# Editing a minibinder against a DUF1311 domain-containing protein

The target is a DUF1311 domain-containing protein from Enterobacterales.

Target sequence: MNHTKIVPSLFVFIPFVLHASNPCSDIKLSAQVFLCSKVTFEHSDSELNNTYKNLLSTVRKEYSTQPDLAVEYIEKIKSSQRAWLNFRDANCAVYSFQIDEKSQAYDTAMYSCKNDMTRERIEGLKDILAQ

Starting binder: SELEKLDKLIVKRIGKVPKNSKLYKVLLIFAMVVQDAPEPNISEKTKKAFKNALEEFMKAKDESAKEILESLEKFLKKNNKELYEILKEAKKKQ

The two are predicted to dock like this:
């Protein structure tokens, strides 16, 4: 199907576009497995960043009259997050070790592992928020 | 093509298993092996990964296992005798 001249197209490749908007639905091709894992991780990583920023903002608000405590708490949260990010990368390299690093399957395994760990961490940060 | 049919069979199963499961990783290794098999000089790391993935897959007793293993065997017999022999050895241990 060719849409080269008619509408200022939001997408150049119409047949692929309808399924590309959700790469995790109706997986039939290896490229879709990879893309689904990548997009899924990108979404959870974005949610992690937002949850982390919300946590820092909440601490600042809750400790607004005790700024030295706010600084101290925030520094511990930041340190915890850096250590966890390093652990995520290392743990997923162990998970994916058997797969050739040059293969698309390696990247797929890395994204899937990172996504699972990231979703768990988001819940952990939300538990801190709820306090 | 035989490659395309086998790849589709594996990918269909991948889309239905939990993404952080051992079975998911096993099926990813099979997908990698299918793509690599026609190429010369399969690495020792890949051969070990394939052997381990076959053992895990056969222990899992997945309902798709008969169809996937039969298709994989036919494909490897034509395309990579070394990987084919690895599959045959894993089947003997069952």
């Amino acid at each position: 199907m060719n849409h080269t001249k008619i509408v200022p197209s939001l997408f150049v490749f119409i047949p692929f576009v309808l399924h590309a908007s959700n790469p995790c639905s109706d997986i039939k091709l290896s490229a879709q497995v990879f893309l689904c894992s990548k997009v899924t991780f990108e979404h959870s990583d974005s949610e992690l960043n937002n949850t982390y920023k919300n946590l820092l903002s909440t601490v600042r608000k809750e400790y607004s009259t005790q700024p030295d405590l706010a600084v101290e708490y925030i520094e511990k949260i930041k340190s915890s997050q850096r250590a966890w990010l390093n652990f995520r990368d290392a743990n997923c390299a162990v998970y994916s070790f058997q797969i050739d690093e040059k293969s698309q399957a390696y990247d797929t395994a890395m994204y899937s592992c990172k996504n699972d760990m990231t979703r768990e961490r988001i819940e952990g940060l939300k538990d801190i928020l709820a306090q | 093509s035989e490659l395309e049919k086998l790849d589709k069979l594996i990918v269909k199963r991948i889309g239905k298993v939990p993404k952080n499961s051992k079975l998911y990783k096993v099926l990813l290794i099979f997908a990698m092996v299918v793509q690599d098999a026609p190429e010369p000089n399969i690495s020792e790391k890949t051969k070990k990964a394939f052997k381990n993935a076959l053992e895990e897959f056969m222990k899992a007793k997945d309902e798709s296992a008969k169809e996937i293993l039969e298709s994989l065997e036919k494909f490897l017999k034509k395309n990579n005798k070394e990987l084919y022999e690895i599959l045959k050895e894993a089947k003997k241990k069952q």

All structures and outcomes below are a model's predictions, and none has been verified by measurement.

## Variant 1: D7H/N20K/A49H

Problem. In the binder, Asp7 on helix 1 hydrogen-bonds to target Ser30, loop residue Asn20 bonds to target Asp116, and Ala49 on helix 3 rests against target Gln98. What does D7H/N20K/A49H do?

Solution. The calculation disfavors it, and the starting design stays. The model cannot place this variant reliably, so its contacts offer no explanation.

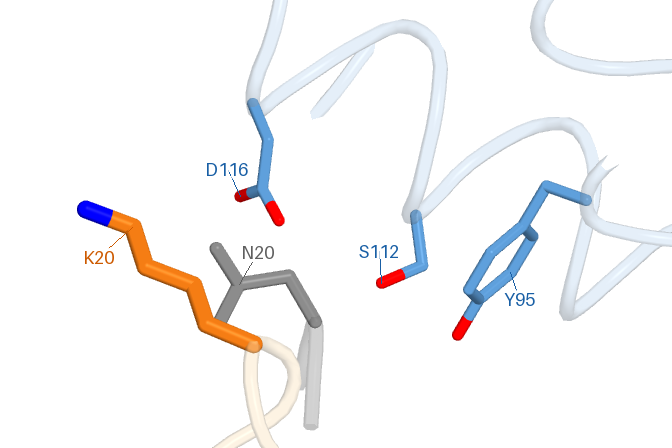
N20K near target Tyr95, Ser112 and Asp116, with the old side chain gray, the new one orange and target residues blue. The close-ups each come from a single predicted structure, whose polar contacts are dashed; the text goes by what most predictions agree on, which may be fewer bonds.

## Variant 2: Y24Q/M32T/K45F

Problem. On binder helix 2, Tyr24 lies against target Thr108 and Ser112, and Met32 against target Ile99, Asp100 and Ser103. On helix 3, Lys45 contacts target Phe97 and Gln98, bonding to the former's backbone. How does Y24Q/M32T/K45F compare?

Solution. Predicted binding is about the same, and the edits are not kept. Gln24 and Thr32 only graze the target, while Phe45 covers target Gln98, Ile99 and Asp100. The added packing may offset the losses.

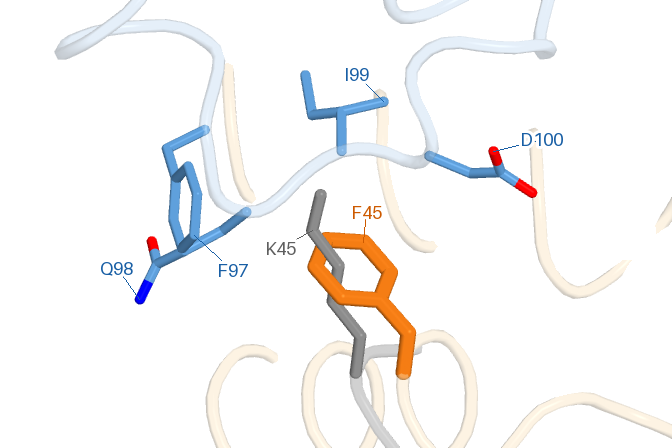
K45F beside target Phe97, Gln98, Ile99 and Asp100.

## Variant 3: K19E/L28I/T46H

Problem. The backbone of binder Lys19, in the loop, bonds to target Ser112. Leu28 on helix 2 meets target Thr108 and Ala109, and Thr46 on helix 3 has no regular partner. What follows from K19E/L28I/T46H?

Solution. This variant is less likely to bind, by the model, and is set aside. Without a dependable bound structure, the cause remains open.

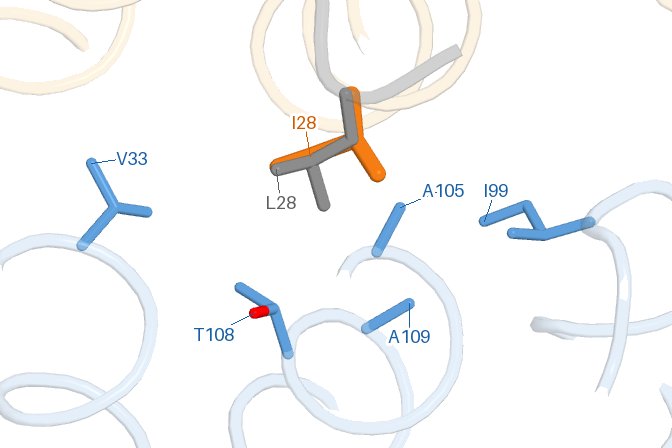
L28I among target Val33, Ile99, Ala105, Thr108 and Ala109.

## Variant 4: Y24F

Problem. Y24F removes the hydroxyl from the binder ring lying against target Thr108 and Ser112. Does one oxygen matter?

Solution. The modelled interface improves, making this the best design so far. Phe24 still meets target Ser112. Binder Asp7 gains a bond to the backbone of target Ser30, and Lys8 reaches target Leu29, although the loop gives up some contacts. Burying a hydroxyl without a partner is costly, so a plain ring may suit this surface better.

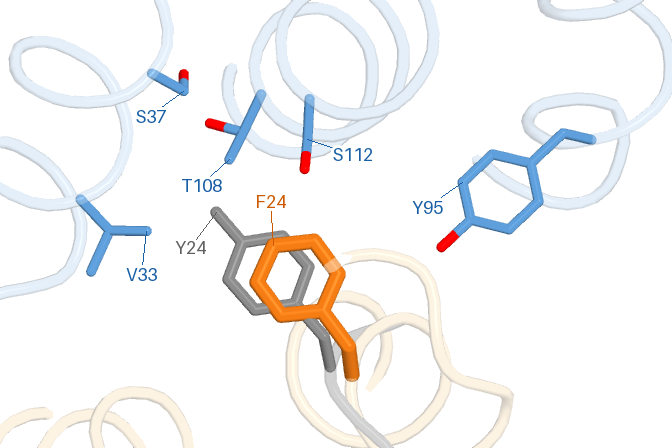
Y24F with target Val33, Tyr95, Thr108 and Ser112.

## Variant 5: N20H/K25E/K45F

Problem. Binder Asn20 now bonds to target Ser112 and Cys113. Lys25, on helix 2, and Lys45 bond to the target backbone at Tyr95 and Phe97, respectively. How does N20H/K25E/K45F fare?

Solution. It is expected to be a much weaker binder and is dropped. No trustworthy complex emerges. Neither glutamate nor phenylalanine can donate a side-chain hydrogen bond to a backbone carbonyl, but variant 2 tolerates Phe45, so suspicion falls more on the other edits or the combination.

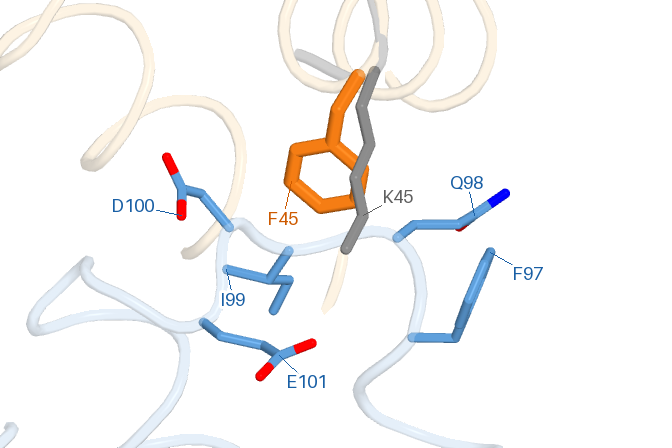
K45F near target Phe97, Gln98, Ile99 and Asp100, with the variant laid onto the earlier design's pose.

## Variant 6: I14L

Problem. Ile14 on binder helix 1 just brushes target Val33. What happens when I14L moves the side chain's branch point?

Solution. The modelled interface deteriorates, so Ile14 stays. Leu14 sits more fully against target Val33, but binder Asp7 loses its bonds to target Ser30, and Lys8 leaves target Leu29. A closer local fit may unsettle the rest of the helix.

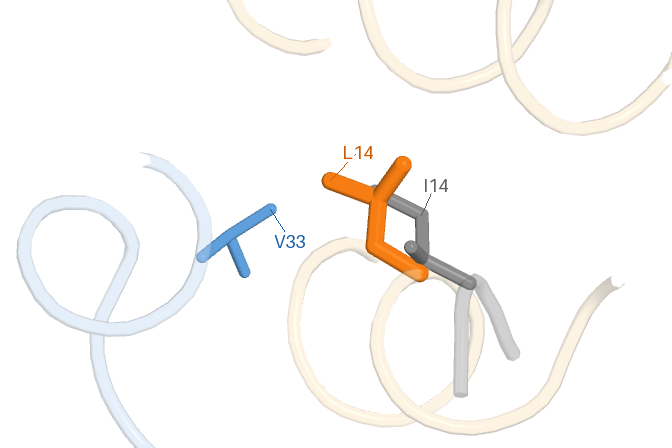
I14L next to target Val33.

## Variant 7: K19H/L28I/N52D

Problem. Binder Lys19 skims target Ser112, Asn52 on helix 3 skims target Gln98, and Leu28 rests on target Thr108 and Ala109. What should we expect of K19H/L28I/N52D?

Solution. The model rates binding less likely, and the edits are discarded. His19 remains marginal, Asp52 has no lasting contact, and Ile28 shifts to target Ala105. Both variants carrying L28I lose ground, hinting that branching near the backbone fits poorly here, though neither isolates it.

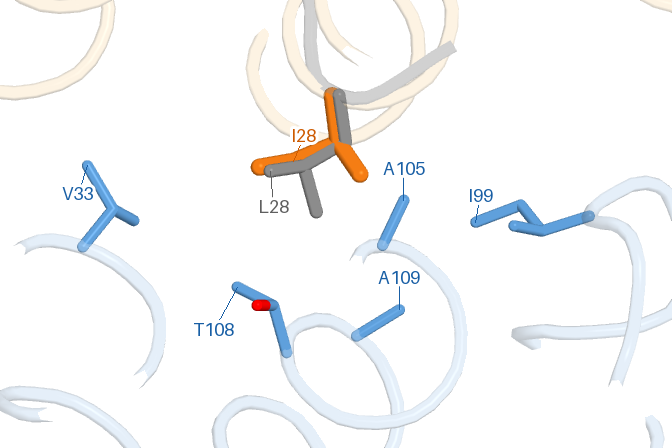
L28I facing target Ala105, Thr108 and Ala109.

## Variant 8: K8R/N20T/A49K

Problem. Binder Lys8 on helix 1 touches target Leu29, Asn20 bonds to target Ser112 and Cys113, and Ala49 meets target Gln98. Where does K8R/N20T/A49K lead?

Solution. It is strongly disfavored by the calculation and goes no further. Arg8 approaches the like-charged target Lys28, and Thr20 disengages. Lys49 bonds to the target backbone at Phe97 and Ile99, while binder Lys45 loses its own bond there. Repulsion and lost anchors probably outweigh the new bonds.

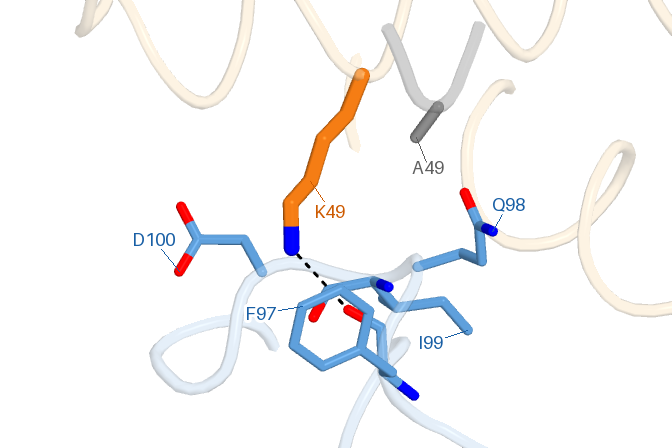
A49K alongside target Phe97, Gln98, Ile99 and Asp100.

## Variant 9: D7E/K19Q/A31I

Problem. Binder Asp7 contacts target Leu29 and bonds to target Ser30. Lys19 grazes target Ser112, and Ala31 on helix 2 grazes target Ser30. What is the effect of D7E/K19Q/A31I?

Solution. The calculation favors it, and it becomes the best design so far. Glu7 keeps a bond to target Ser30, Gln19 lightly touches a broader patch including target Ser37, and Ile31 stays peripheral. Binder Phe24 adds target Val33 and Thr108 to its contacts. Better seating of that ring may contribute, but no single edit can take the credit.

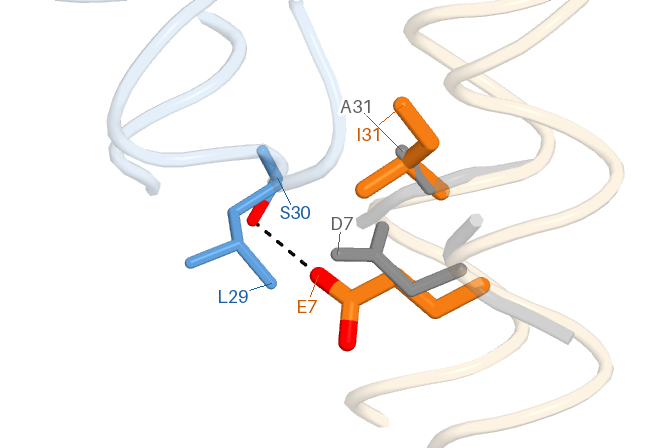
D7E and A31I near target Leu29 and Ser30.

## Variant 10: D36Q/P38V/K93E

Problem. Asp36 on binder helix 2 sits close to target Asp100. Binder Pro38, in a loop, and Lys93, on helix 5, make no stable target contact. How does D36Q/P38V/K93E turn out?

Solution. A stronger binder is expected, and all three edits carry forward. Gln36 hydrogen-bonds to target Asp100, while Val38 and Glu93 remain unengaged. Turning repulsion between carboxylates into a hydrogen bond is the likeliest reason, although the edit is not tested alone.

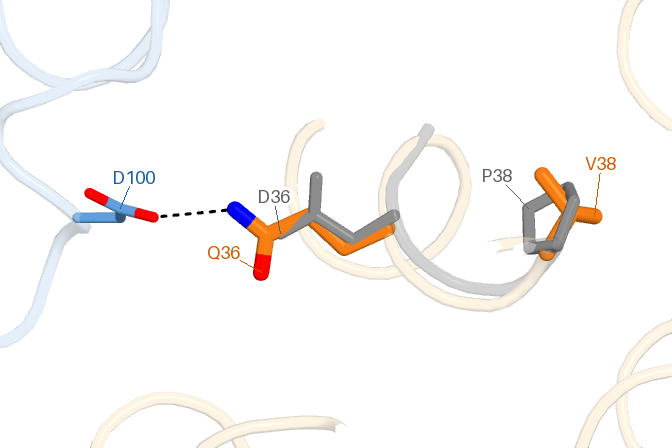
D36Q and P38V with target Asp100.

## Variant 11: A49N/E56Y/K74E

Problem. Binder Ala49 touches target Gln98, whereas Glu56 on helix 3 and Lys74 on helix 4 have no consistent target partner. What does A49N/E56Y/K74E change?

Solution. Binding becomes less likely, by the model, so the edits are left behind. Asn49 bonds to the backbone of target Gln98, and the other two remain out of contact. Binder Lys45 loses its packing against that glutamine, perhaps crowded by its larger neighbor.

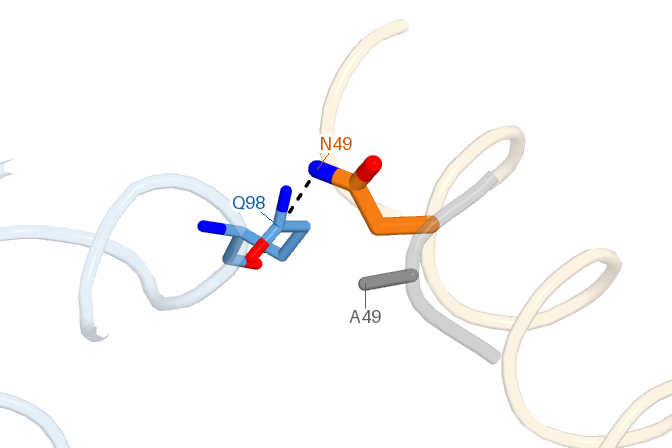
A49N beside target Gln98.

## Variant 12: Q19M/K45R/A49L

Problem. Binder Gln19 now rests on target Ser37, Lys45 engages target Phe97 and Gln98, and Ala49 shares the latter. What comes of Q19M/K45R/A49L?

Solution. The modelled interface deteriorates sharply, and the variant is rejected. Met19 and Leu49 each touch more of the target, but Arg45 keeps only the backbone bond. Binder Glu7, Phe24 and Met32 lose contacts with target Ser30, Ser112 and Ile99, respectively. The added bulk may shift the whole binder.

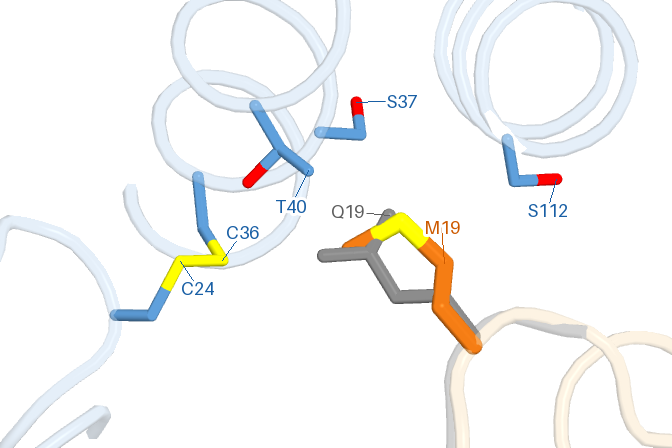
Q19M among target Cys36, Ser37, Thr40 and Ser112.

## Variant 13: E7S/K8S/Q19T

Problem. Binder Glu7 bonds to target Ser30, Lys8 brushes target Lys28 and Leu29, and Gln19 meets target Ser37. What if E7S/K8S/Q19T shortens all three?

Solution. The result is expected to be a weaker binder and is not adopted. Neither serine holds a contact, probably for lack of reach. The backbone of Thr19 bonds to target Ser112, but neighboring Asn20 loses its bond to target Asp116.

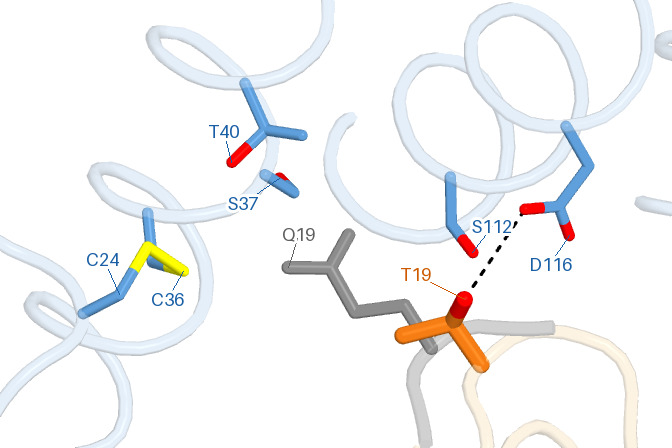
Q19T near target Ser37, Ser112 and Asp116.

## Variant 14: I14V/Q19G/K25R

Problem. Binder Ile14 lies against target Val33 and Gln19 against target Ser37, while Lys25 leans on target Tyr95 and bonds to its backbone. How does the design respond to I14V/Q19G/K25R?

Solution. The calculation has no clear preference, and the best design so far stands. Val14 and Arg25 preserve their predecessors' contacts, which may explain the tie. Gly19 hardly meets the target, but the backbones of binder Asn20 and Ser21 gain bonds to target Ser112 and Tyr95, respectively.

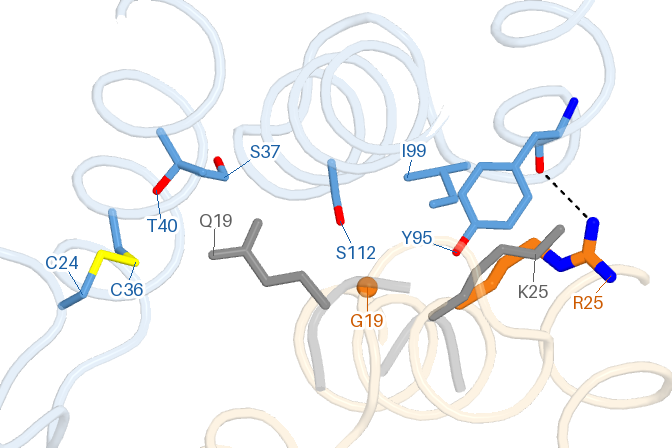
K25R and Q19G with target Ser37, Tyr95 and Ser112.

## Variant 15: Q19A

Problem. Q19A trims the binder side chain resting on target Ser37 to a methyl group. What does this do on its own?

Solution. It is disfavored by the calculation, and Gln19 remains. Ala19 bonds through its backbone to target Ser112, but binder Glu7 loses its bond to target Ser30, and Lys45 its packing against target Phe97. Since glycine is tolerated alongside other edits, these distant shifts may matter more than side-chain length itself.

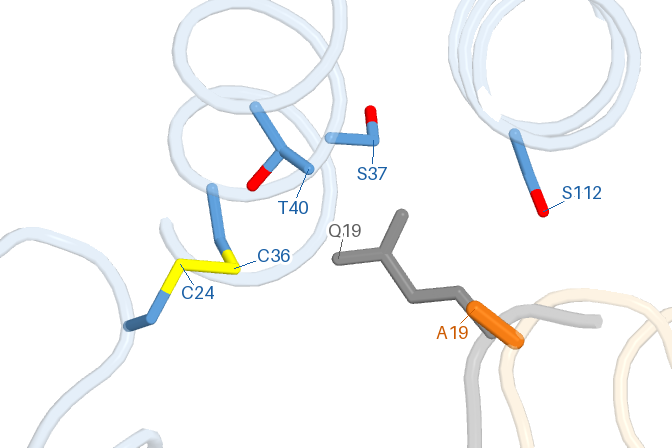
Q19A beside target Cys36, Ser37, Thr40 and Ser112.

## Variant 16: K25F

Problem. Binder Lys25 both lies against target Tyr95 and bonds to its backbone. What happens when K25F puts a ring there?

Solution. By the model, the variant is less likely to bind, so lysine stays. Phe25 contacts target Ala109 instead of Tyr95. The position seems to want a long hydrogen-bond donor, consistent with the tie involving arginine and the large setback involving glutamate.

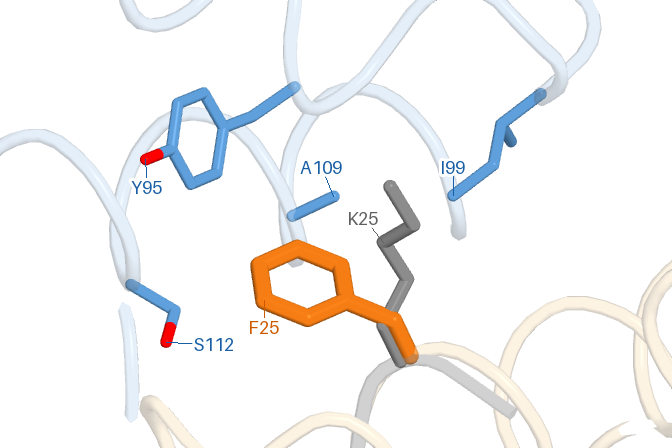
K25F among target Tyr95, Ile99, Ala109 and Ser112.

## Variant 17: G15L/N20H/A49L

Problem. Gly15 on binder helix 1 grazes target Ile27, Asn20 bonds to target Asp116, and Ala49 touches target Gln98. How does enlarging them with G15L/N20H/A49L play out?

Solution. The modelled interface deteriorates, and the edits are not retained. Leu15 rests on target Ile27, Leu49 keeps target Gln98, and His20 keeps target Asp116 while adding Tyr95, Ser112 and Cys113. However, binder Val11, Ile14 and Gln19 lose packing with target Ile27, Val33 and Ser37, respectively. The new contacts may displace better-fitting ones.

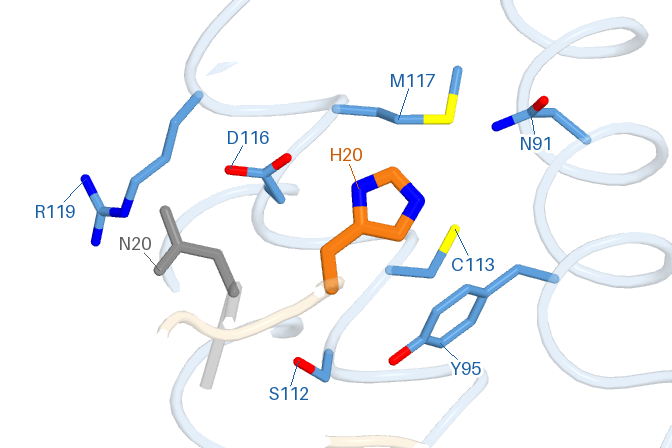
N20H near target Tyr95, Ser112, Cys113 and Asp116.

## The final design

The overall best is variant 10, carrying D7E/K19Q/Y24F/A31I/D36Q/P38V/K93E. It is expected to be a much stronger binder than the starting design, and its interface is modelled with confidence.

Final binder: SELEKLEKLIVKRIGKVPQNSKLFKVLLIFIMVVQQAVEPNISEKTKKAFKNALEEFMKAKDESAKEILESLEKFLKKNNKELYEILKEAKKEQ

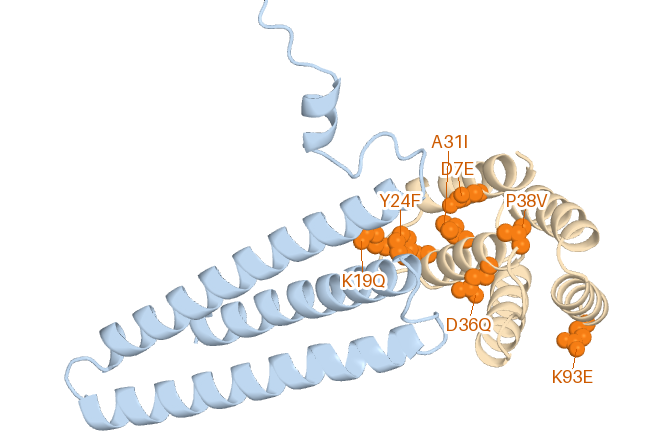
The whole final complex, with the target pale blue, the binder pale orange and side chains that differ from the start as orange spheres.

## What this target wants from a binder

The predictions favor a nonpolar face on binder helix 2. Phe24 covers target Val33, Thr108 and Ser112, and is preferred to tyrosine in a direct comparison. Leu28 meets target Thr108 and Ala109, while Ile29 and Met32 share target Ile99. From helix 1, Val11 lies along the target stretch from Ile27 to Ser30, and Ile14 meets target Val33.

Around this face, the model favors polar side chains with enough reach to form hydrogen bonds: Glu7 to target Ser30, Asn20 to target Asp116, a neutral Gln36 to target Asp100, and Lys25 and Lys45 to the target backbone at Tyr95 and Phe97. It also prefers glutamine to alanine at binder position 19, against target Ser37.

Single edits argue against Leu14 and Phe25 in the binder. Less directly, the predictions discourage Ile28, like charges near target Asp100 or Lys28, replacing binder Asn20, and anything larger than alanine at position 49. They repeatedly disfavor variants that gain local contacts while giving up established ones elsewhere, especially the bond to target Ser30.